# A nanobody against a RelE/ParE family toxin

The surface this nanobody covers is mostly helical, with a strand along one edge, and mixes hydrophobic side chains with acidic and basic ones. It belongs to a bacterial RelE/ParE family toxin from a type II toxin-antitoxin system. All structures and binding effects here are computed, and only experiments could confirm them.

Target sequence: MRIVFRARALRHLREIEHHIDQDNPKAAARVIVRLESAINTLADHPFSAPAGTVRGTRQLTVSGSRYLVVYLVGDDEVTILAVLHAARHIRS

Starting nanobody: QVQLVESGGGLVQAEGSLRLSCLVSGDTLSKYSVGWYRQAPGKQREFVARIFPFGATDYADSVRGRFTISKDNSKKTLYLQMGSLQPEDTAVYYCRLLAGDSYWGQGTQVTVSS

Backbone model:
């Protein structure tokens, strides 16, 4: 399947890269490569991630990072909606 | 070793066009994000455009609609087609590859005269 990005998702990737690059350019490159690799797997395995909290979306947690990818699966394409920092989970 | 070599810069009149090339060593161009940055005298280096391994592109707002990024994996070459050039596009243009580390070319000068 084809991978398509919403403008918001592209801005998220640019912001992530820029933010990390200020302090650690090697870490920035590594994080971007990890995110790109995870997104690329969705072309062949679009249903591998669980359903998201928003109806119709799926959320892929990117191993070895604090990020998740929110996306939609269409007939011929996977649409990347956002790349978000995983929310911290607090338990009692 | 990853090496990046830019070419195609020069002097051009306003409203003109120019095509930059970046030769990328090894089999890295097809695998990683690659893009263009620029630095004008007295300014910080800024993002211009990026192309992802899967073909998606992103542009800075200042160049959207005027510049087109593309690549040819068989020629190991990244391109930037620049149209409707203005004096504020004058800068040294750098090719950048994000592959486990951040790699930069030496840069190519673009000068747009009024």

Residues are numbered sequentially along each chain, not by an antibody scheme. Each round makes substitutions in the nanobody and is compared with the parent sequence, the best design so far.

## The CDR loops and their nonpolar contacts

Problem: In CDR3, Leu98 rests against the target's Glu17, Ala29 and Ile32, while Ser102 grazes its Pro25 and Ala29. What do L98W and S102R do?

Solution: The predicted effect is negative. Trp98 hydrogen-bonds to Glu17 but leaves Ala29. Arg102 forms a salt bridge with the target's Asp21 while the nanobody's Arg96 loses its own, so the new pairing may merely replace an old one.

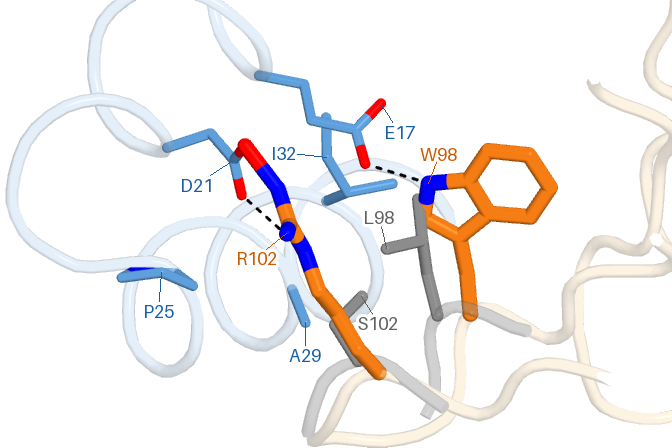
L98W and S102R near the target's Glu17, Asp21 and Ile32, with old side chains gray, new ones orange and target residues blue. The close-ups each come from a single predicted structure, whose polar contacts are dashed; the text follows the consensus of the predictions, so the two can differ.

Problem: In CDR2, Pro53 lies against the target's Glu36, and Ala56 against its Phe5. What follows from P53A and A56P?

Solution: The predicted effect is strongly positive, and this becomes the parent sequence. Ala53 has no steady contact, Pro56 stays on Phe5, and the nanobody's Phe52 and Phe54 newly reach the target's Phe5 and Ile3, respectively. Relocating the proline may shape the loop to suit this hydrophobic patch, though neither substitution can be credited alone.

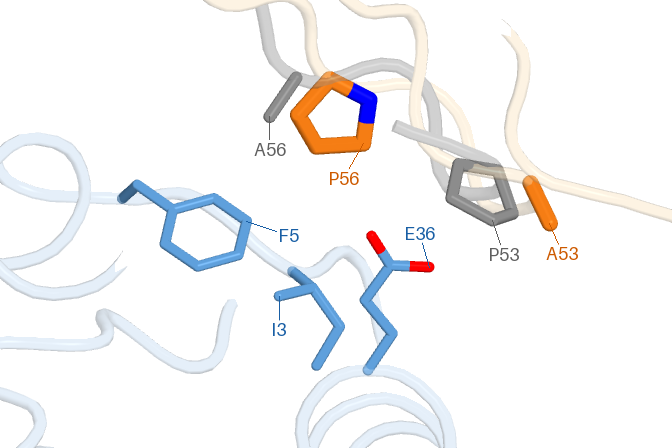
P53A and A56P with the target's Ile3, Phe5 and Glu36.

Problem: Ser33 in CDR1 hydrogen-bonds to the target's Glu36, and Phe54 covers its Ile3, Phe5, Glu36, Ile39 and Asn40. How do S33N and F54L fare?

Solution: Together they have a negative predicted effect. Asn33 keeps the hydrogen bond, while Leu54 retains only Phe5, Ile39 and Asn40. Either reduced packing or the larger side chain at 33 could be responsible.

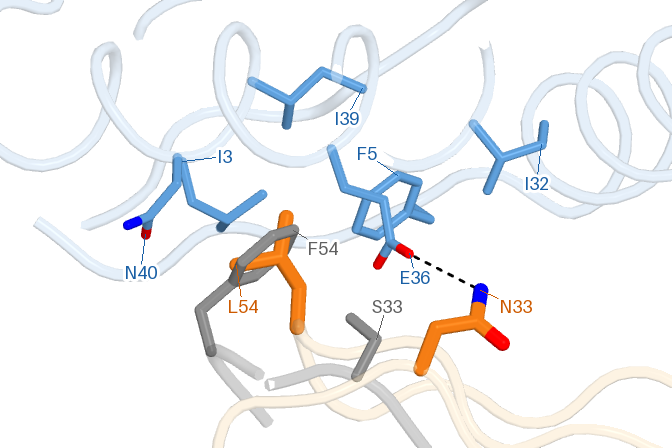
S33N and F54L with the target's Phe5, Glu36, Ile39 and Asn40.

Problem: What if F54L is made alone, replacing the ring that spans that same patch?

Solution: Now the predicted effect is positive, and Leu54 is carried forward. It gives up Ile3 but keeps the other partners, and the backbones of nanobody residues 53 and 54 both hydrogen-bond to Glu36. The nanobody's Arg96 also regains its bridge to Asp21, lost when the proline moved. Leucine probably lets the loop settle better, and the comparison points to Asn33 as the previous round's liability.

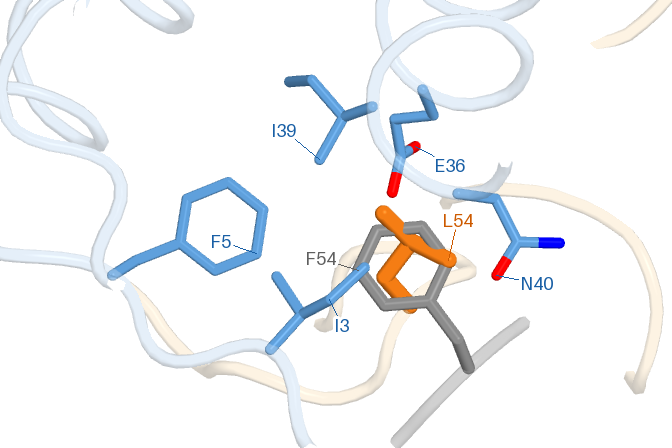
F54L among the target's Ile3, Phe5, Glu36, Ile39 and Asn40.

Problem: Leu54 now sits against the target's Phe5, Glu36, Ile39 and Asn40, and Ala99 in CDR3 brushes its Ala29, Arg30 and Val33. What comes of L54I with A99L?

Solution: The predicted effect is strongly negative. Ile54 keeps the same partners and Leu99 remains marginal, although the nanobody's Pro56 and Ser102 lose packing on the target's Leu10 and Pro25. The contacts explain little; isoleucine's branching near the backbone or extra bulk at 99 might disturb the loops.

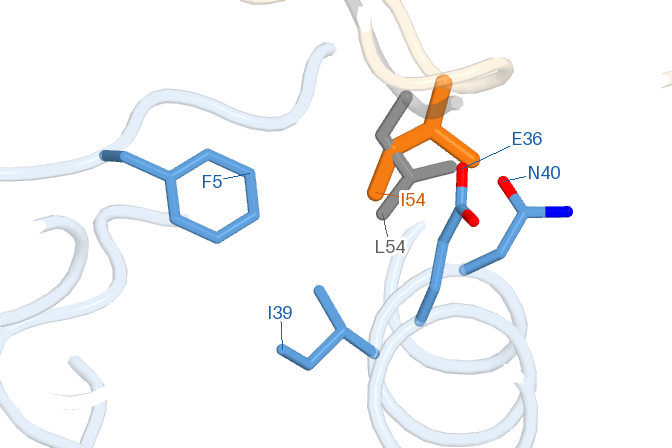
L54I beside the target's Phe5, Glu36, Ile39 and Asn40.

## Around the target's Glu17, Asp21 and Lys26

Problem: Arg96 in CDR3 forms salt bridges with the target's Glu17 and Asp21. What is the effect of R96L?

Solution: It is predicted to be strongly negative. Leu96 finds no steady partner, and the nanobody's Ser102 slips off Pro25. This single substitution suggests that the two acids need a long, positively charged side chain opposite them.

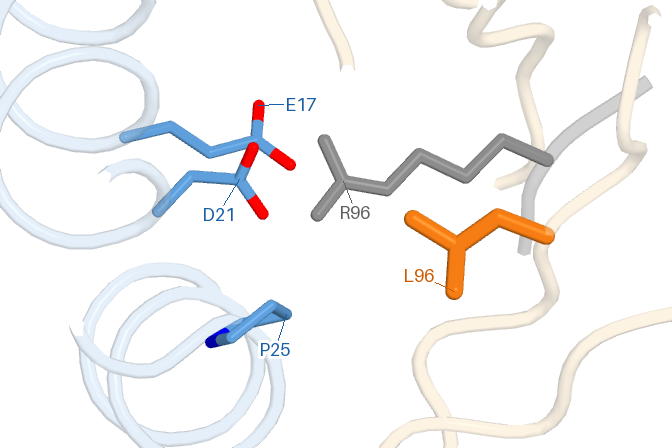
R96L with the target's Glu17, Asp21 and Pro25.

Problem: Tyr59 in CDR2 lightly touches the target's Arg14, and Asp101 in CDR3 leans on its Lys26. How do Y59L and D101E compare with the parent sequence?

Solution: Their predicted effect is negative. Leu59 remains at the margin, and Glu101 adds a salt bridge to Lys26, so the contacts do not account for the decline. An exposed ion pair may be worth little when water competes for both charges.

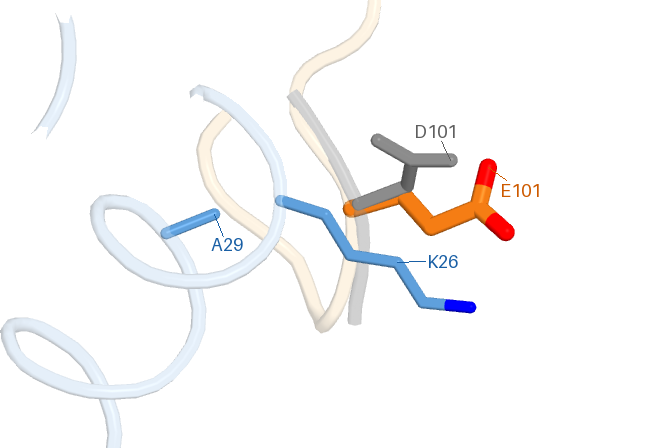
D101E near the target's Lys26 and Ala29.

Problem: Arg96 pairs with both target acids, and Leu98 now rests on the target's Ala29 and Ile32. What happens with R96F and L98K?

Solution: A large negative effect is predicted. Phe96 makes no lasting contact, while Lys98 bridges to Glu17 but leaves Ile32. A charge at 98 apparently cannot replace an arginine that reaches both acids.

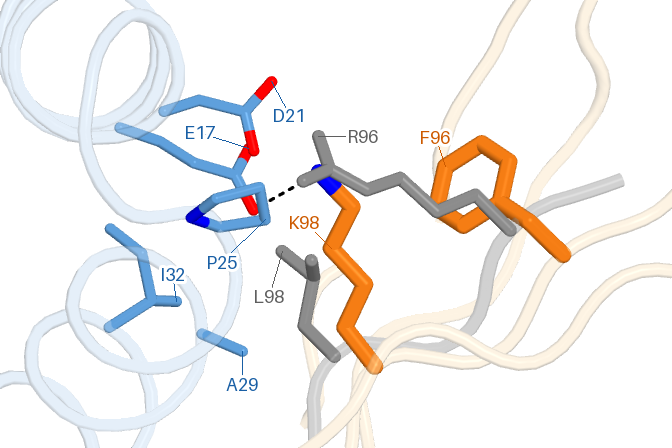
R96F and L98K with the target's Glu17, Asp21, Ala29 and Ile32.

Problem: With Arg96 on the acids and Leu98 on Ala29 and Ile32 as before, what about R96S and L98I?

Solution: Again the predicted effect is strongly negative. Ser96 has no steady partner, and Ile98 keeps only Ala29. Aliphatic, aromatic and small polar replacements at 96 all lose both bridges, making the missing arginine the likeliest common cause.

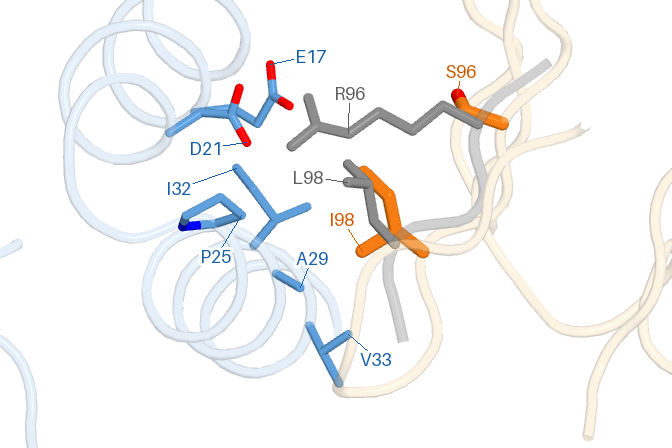
R96S and L98I with the target's Glu17, Asp21, Ala29 and Ile32.

## CDR2 beside the target's Arg14

Problem: Pro56 lies on the target's Phe5 and Leu10, while Asp58 touches its Leu10 and Arg14, forming a salt bridge with the latter. Where do P56D and D58G lead?

Solution: They produce a large negative predicted effect. Asp56 keeps proline's neighbours, but Gly58 loses its contacts, and the nanobody's Ser33 and Leu54 stop hydrogen-bonding to Glu36. A charge on a hydrophobic patch, a lost salt bridge and a looser loop could all contribute.

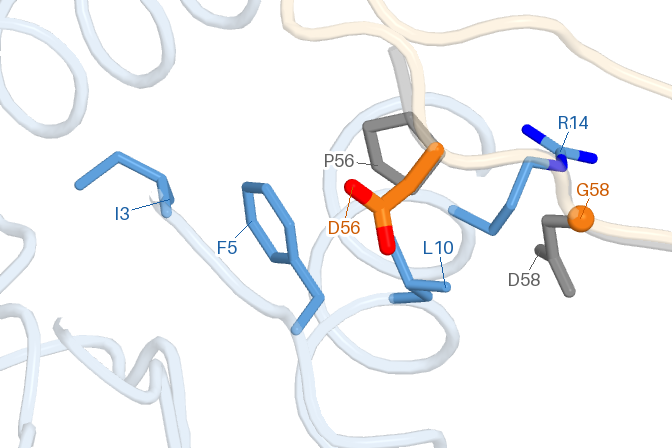
P56D and D58G with the target's Phe5, Leu10 and Arg14.

Problem: Arg50 in CDR2 forms a salt bridge with the target's Glu17, and Tyr59 skims its Arg14. What do R50E and Y59R bring?

Solution: The prediction is a negative effect. Glu50 puts a like charge beside Glu17, Arg59 has no steady contact, and the nanobody's Asp58 loses its bridge to Arg14. Disrupted charge pairing is a plausible cause.

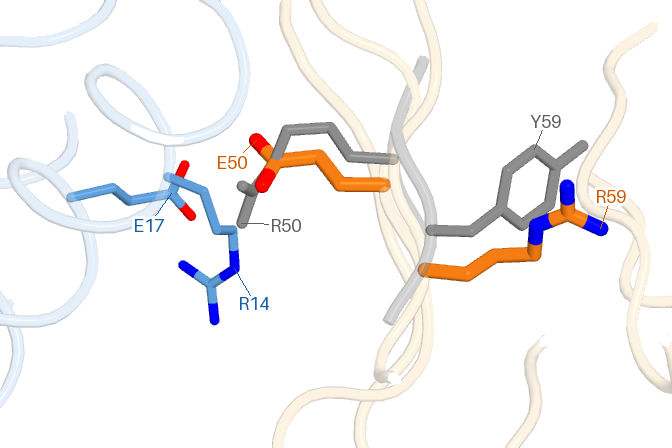
R50E and Y59R near the target's Arg14 and Glu17.

## The flanks and centre of the interface

Problem: Pro56 contacts the target's Phe5 and Leu10, and Gly100 in CDR3 just reaches its Lys26 and Arg30. How does the design respond to P56A and G100D?

Solution: The predicted effect is neutral, so the parent sequence stays. Ala56 keeps both contacts, and Asp100 makes a backbone hydrogen bond with Arg30. Proline may be dispensable at 56, unless the two substitutions offset each other.

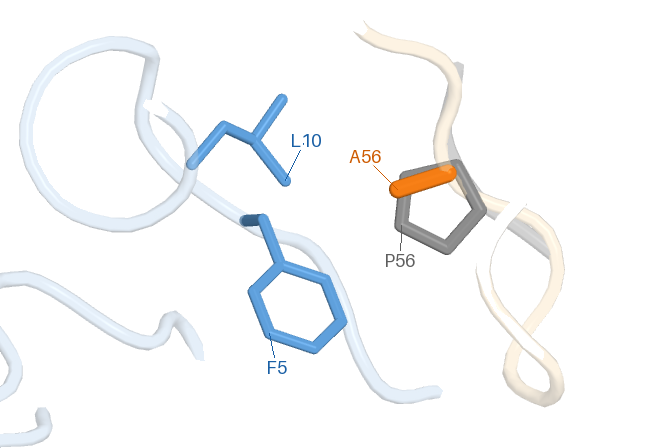
P56A against the target's Phe5 and Leu10.

Problem: Leu54 fills the patch around the target's Phe5, Glu36 and Ile39, while Gly100 lies near its Lys26 and Arg30. What results from L54Q and G100K?

Solution: The pair has a strongly negative predicted effect. Gln54 touches only the target's Ile3 and Asn40 and loses the backbone bond to Glu36, while Lys100 only grazes Arg30. A polar amide probably suits the patch poorly, and lysine may be unwelcome among basic residues.

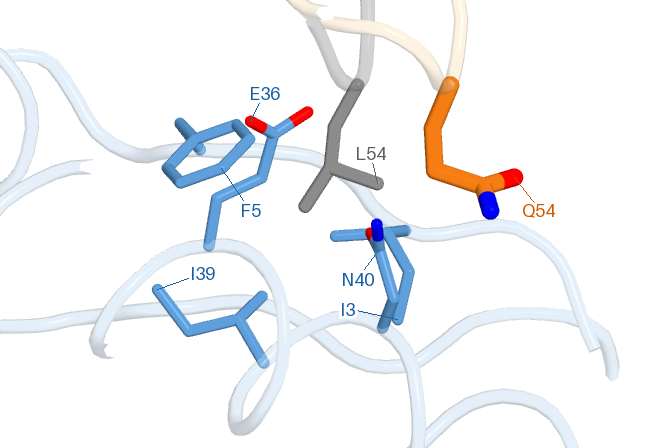
L54Q with the target's Ile3, Phe5, Glu36, Ile39 and Asn40.

Problem: Ser102 in CDR3 sits against the target's Pro25. What does S102F do on its own?

Solution: Its predicted effect is strongly negative. Phe102 still touches Pro25, and the contacts offer no explanation. The position may have little tolerance for bulk, which would also fit the round with Arg102.

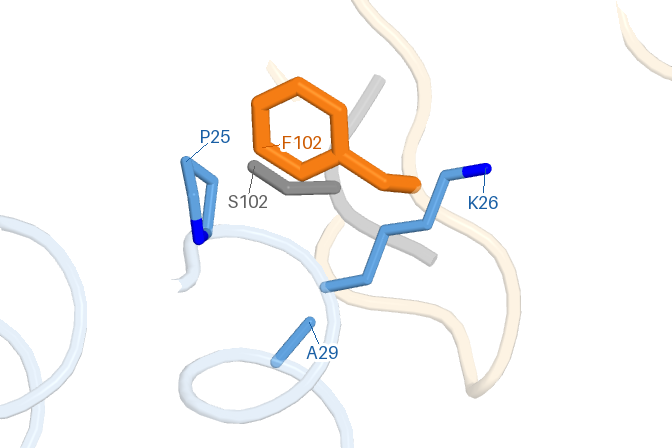
S102F beside the target's Pro25, Lys26 and Ala29.

Problem: Leu54 contacts the target's Phe5, Glu36, Ile39 and Asn40, and Leu98 its Ala29 and Ile32. How does L54I fare alongside L98D?

Solution: Here the predicted effect is large and negative. Ile54 again keeps its partners, but Asp98 trades both of leucine's for the target's Val33, and Arg96 loses its bridge to Asp21. An acid probably fits this nonpolar spot badly, though isoleucine may share the blame.

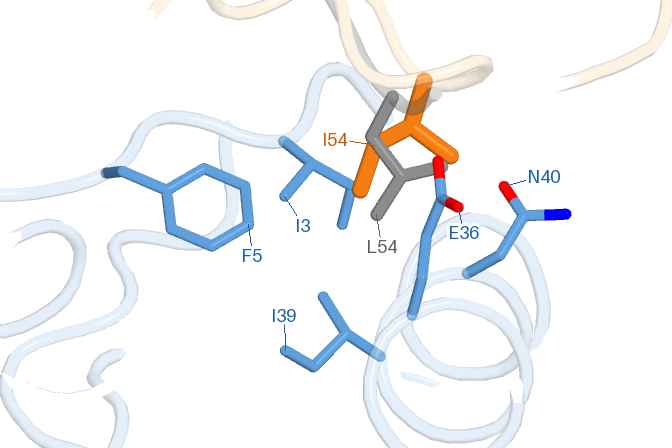
L54I with the target's Phe5, Glu36, Ile39 and Asn40.

Problem: Ser33 hydrogen-bonds to the target's Glu36, and Phe52 in CDR2 lies across its Leu10, Leu13 and Glu36. What do S33A and F52Y achieve?

Solution: The predicted effect is positive, and both are kept. Ala33 gives up the hydrogen bond and only brushes Ile32 and Glu36, while Tyr52 adds the target's Ile32 to phenylalanine's contacts. Broader packing may outweigh the lost bond, but the contributions cannot be separated.

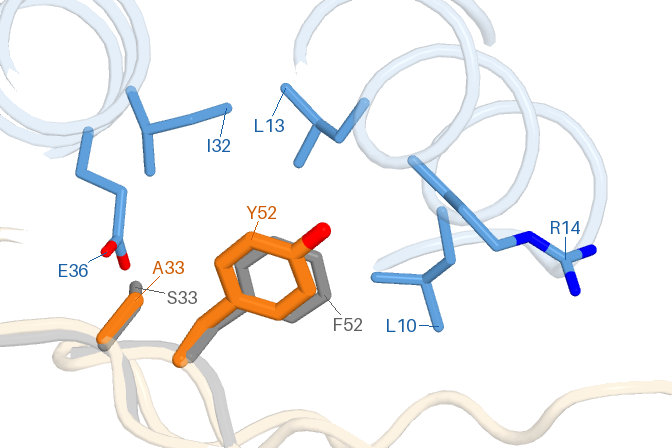
S33A and F52Y with the target's Leu10, Leu13, Ile32 and Glu36.

## What the target wants from a binder

The best design carries S33A, F52Y, P53A, F54L and A56P. It is predicted to be far better than the start, with a confidently modelled interface.

Final nanobody: QVQLVESGGGLVQAEGSLRLSCLVSGDTLSKYAVGWYRQAPGKQREFVARIYALGPTDYADSVRGRFTISKDNSKKTLYLQMGSLQPEDTAVYYCRLLAGDSYWGQGTQVTVSS

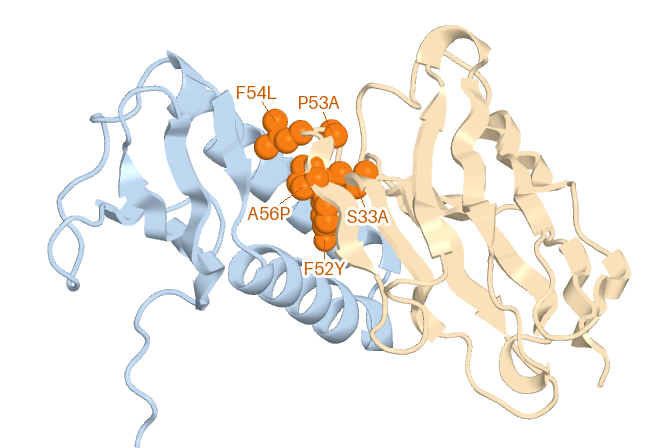
The final complex, with the target pale blue, the nanobody pale orange and side chains that differ from the start as orange spheres.

The predictions favor a CDR2 that covers the target's hydrophobic face: an aromatic at 52 over Leu10, Leu13 and Ile32, leucine at 54 against Phe5 and Ile39, and proline or perhaps alanine at 56. The backbone at 53 and 54 hydrogen-bonds to the target's Glu36, and nanobody position 33 appears best kept small.

They also favor complementary charges. The clearest case is the nanobody's Arg96 facing Glu17 and Asp21, supported by its Arg50 on Glu17 and its Asp58 on Arg14. Nearby in CDR3, the preference is for leucine at 98 against the target's Ala29 and Ile32, and a small residue at 102.

The predictions argue against removing Arg96 or adding a bulky ring at 102. Less certainly, because these changes come in pairs, they discourage isoleucine or glutamine at 54, an acid at 50 and charges at 98. An extra salt bridge does not by itself ensure better predicted binding.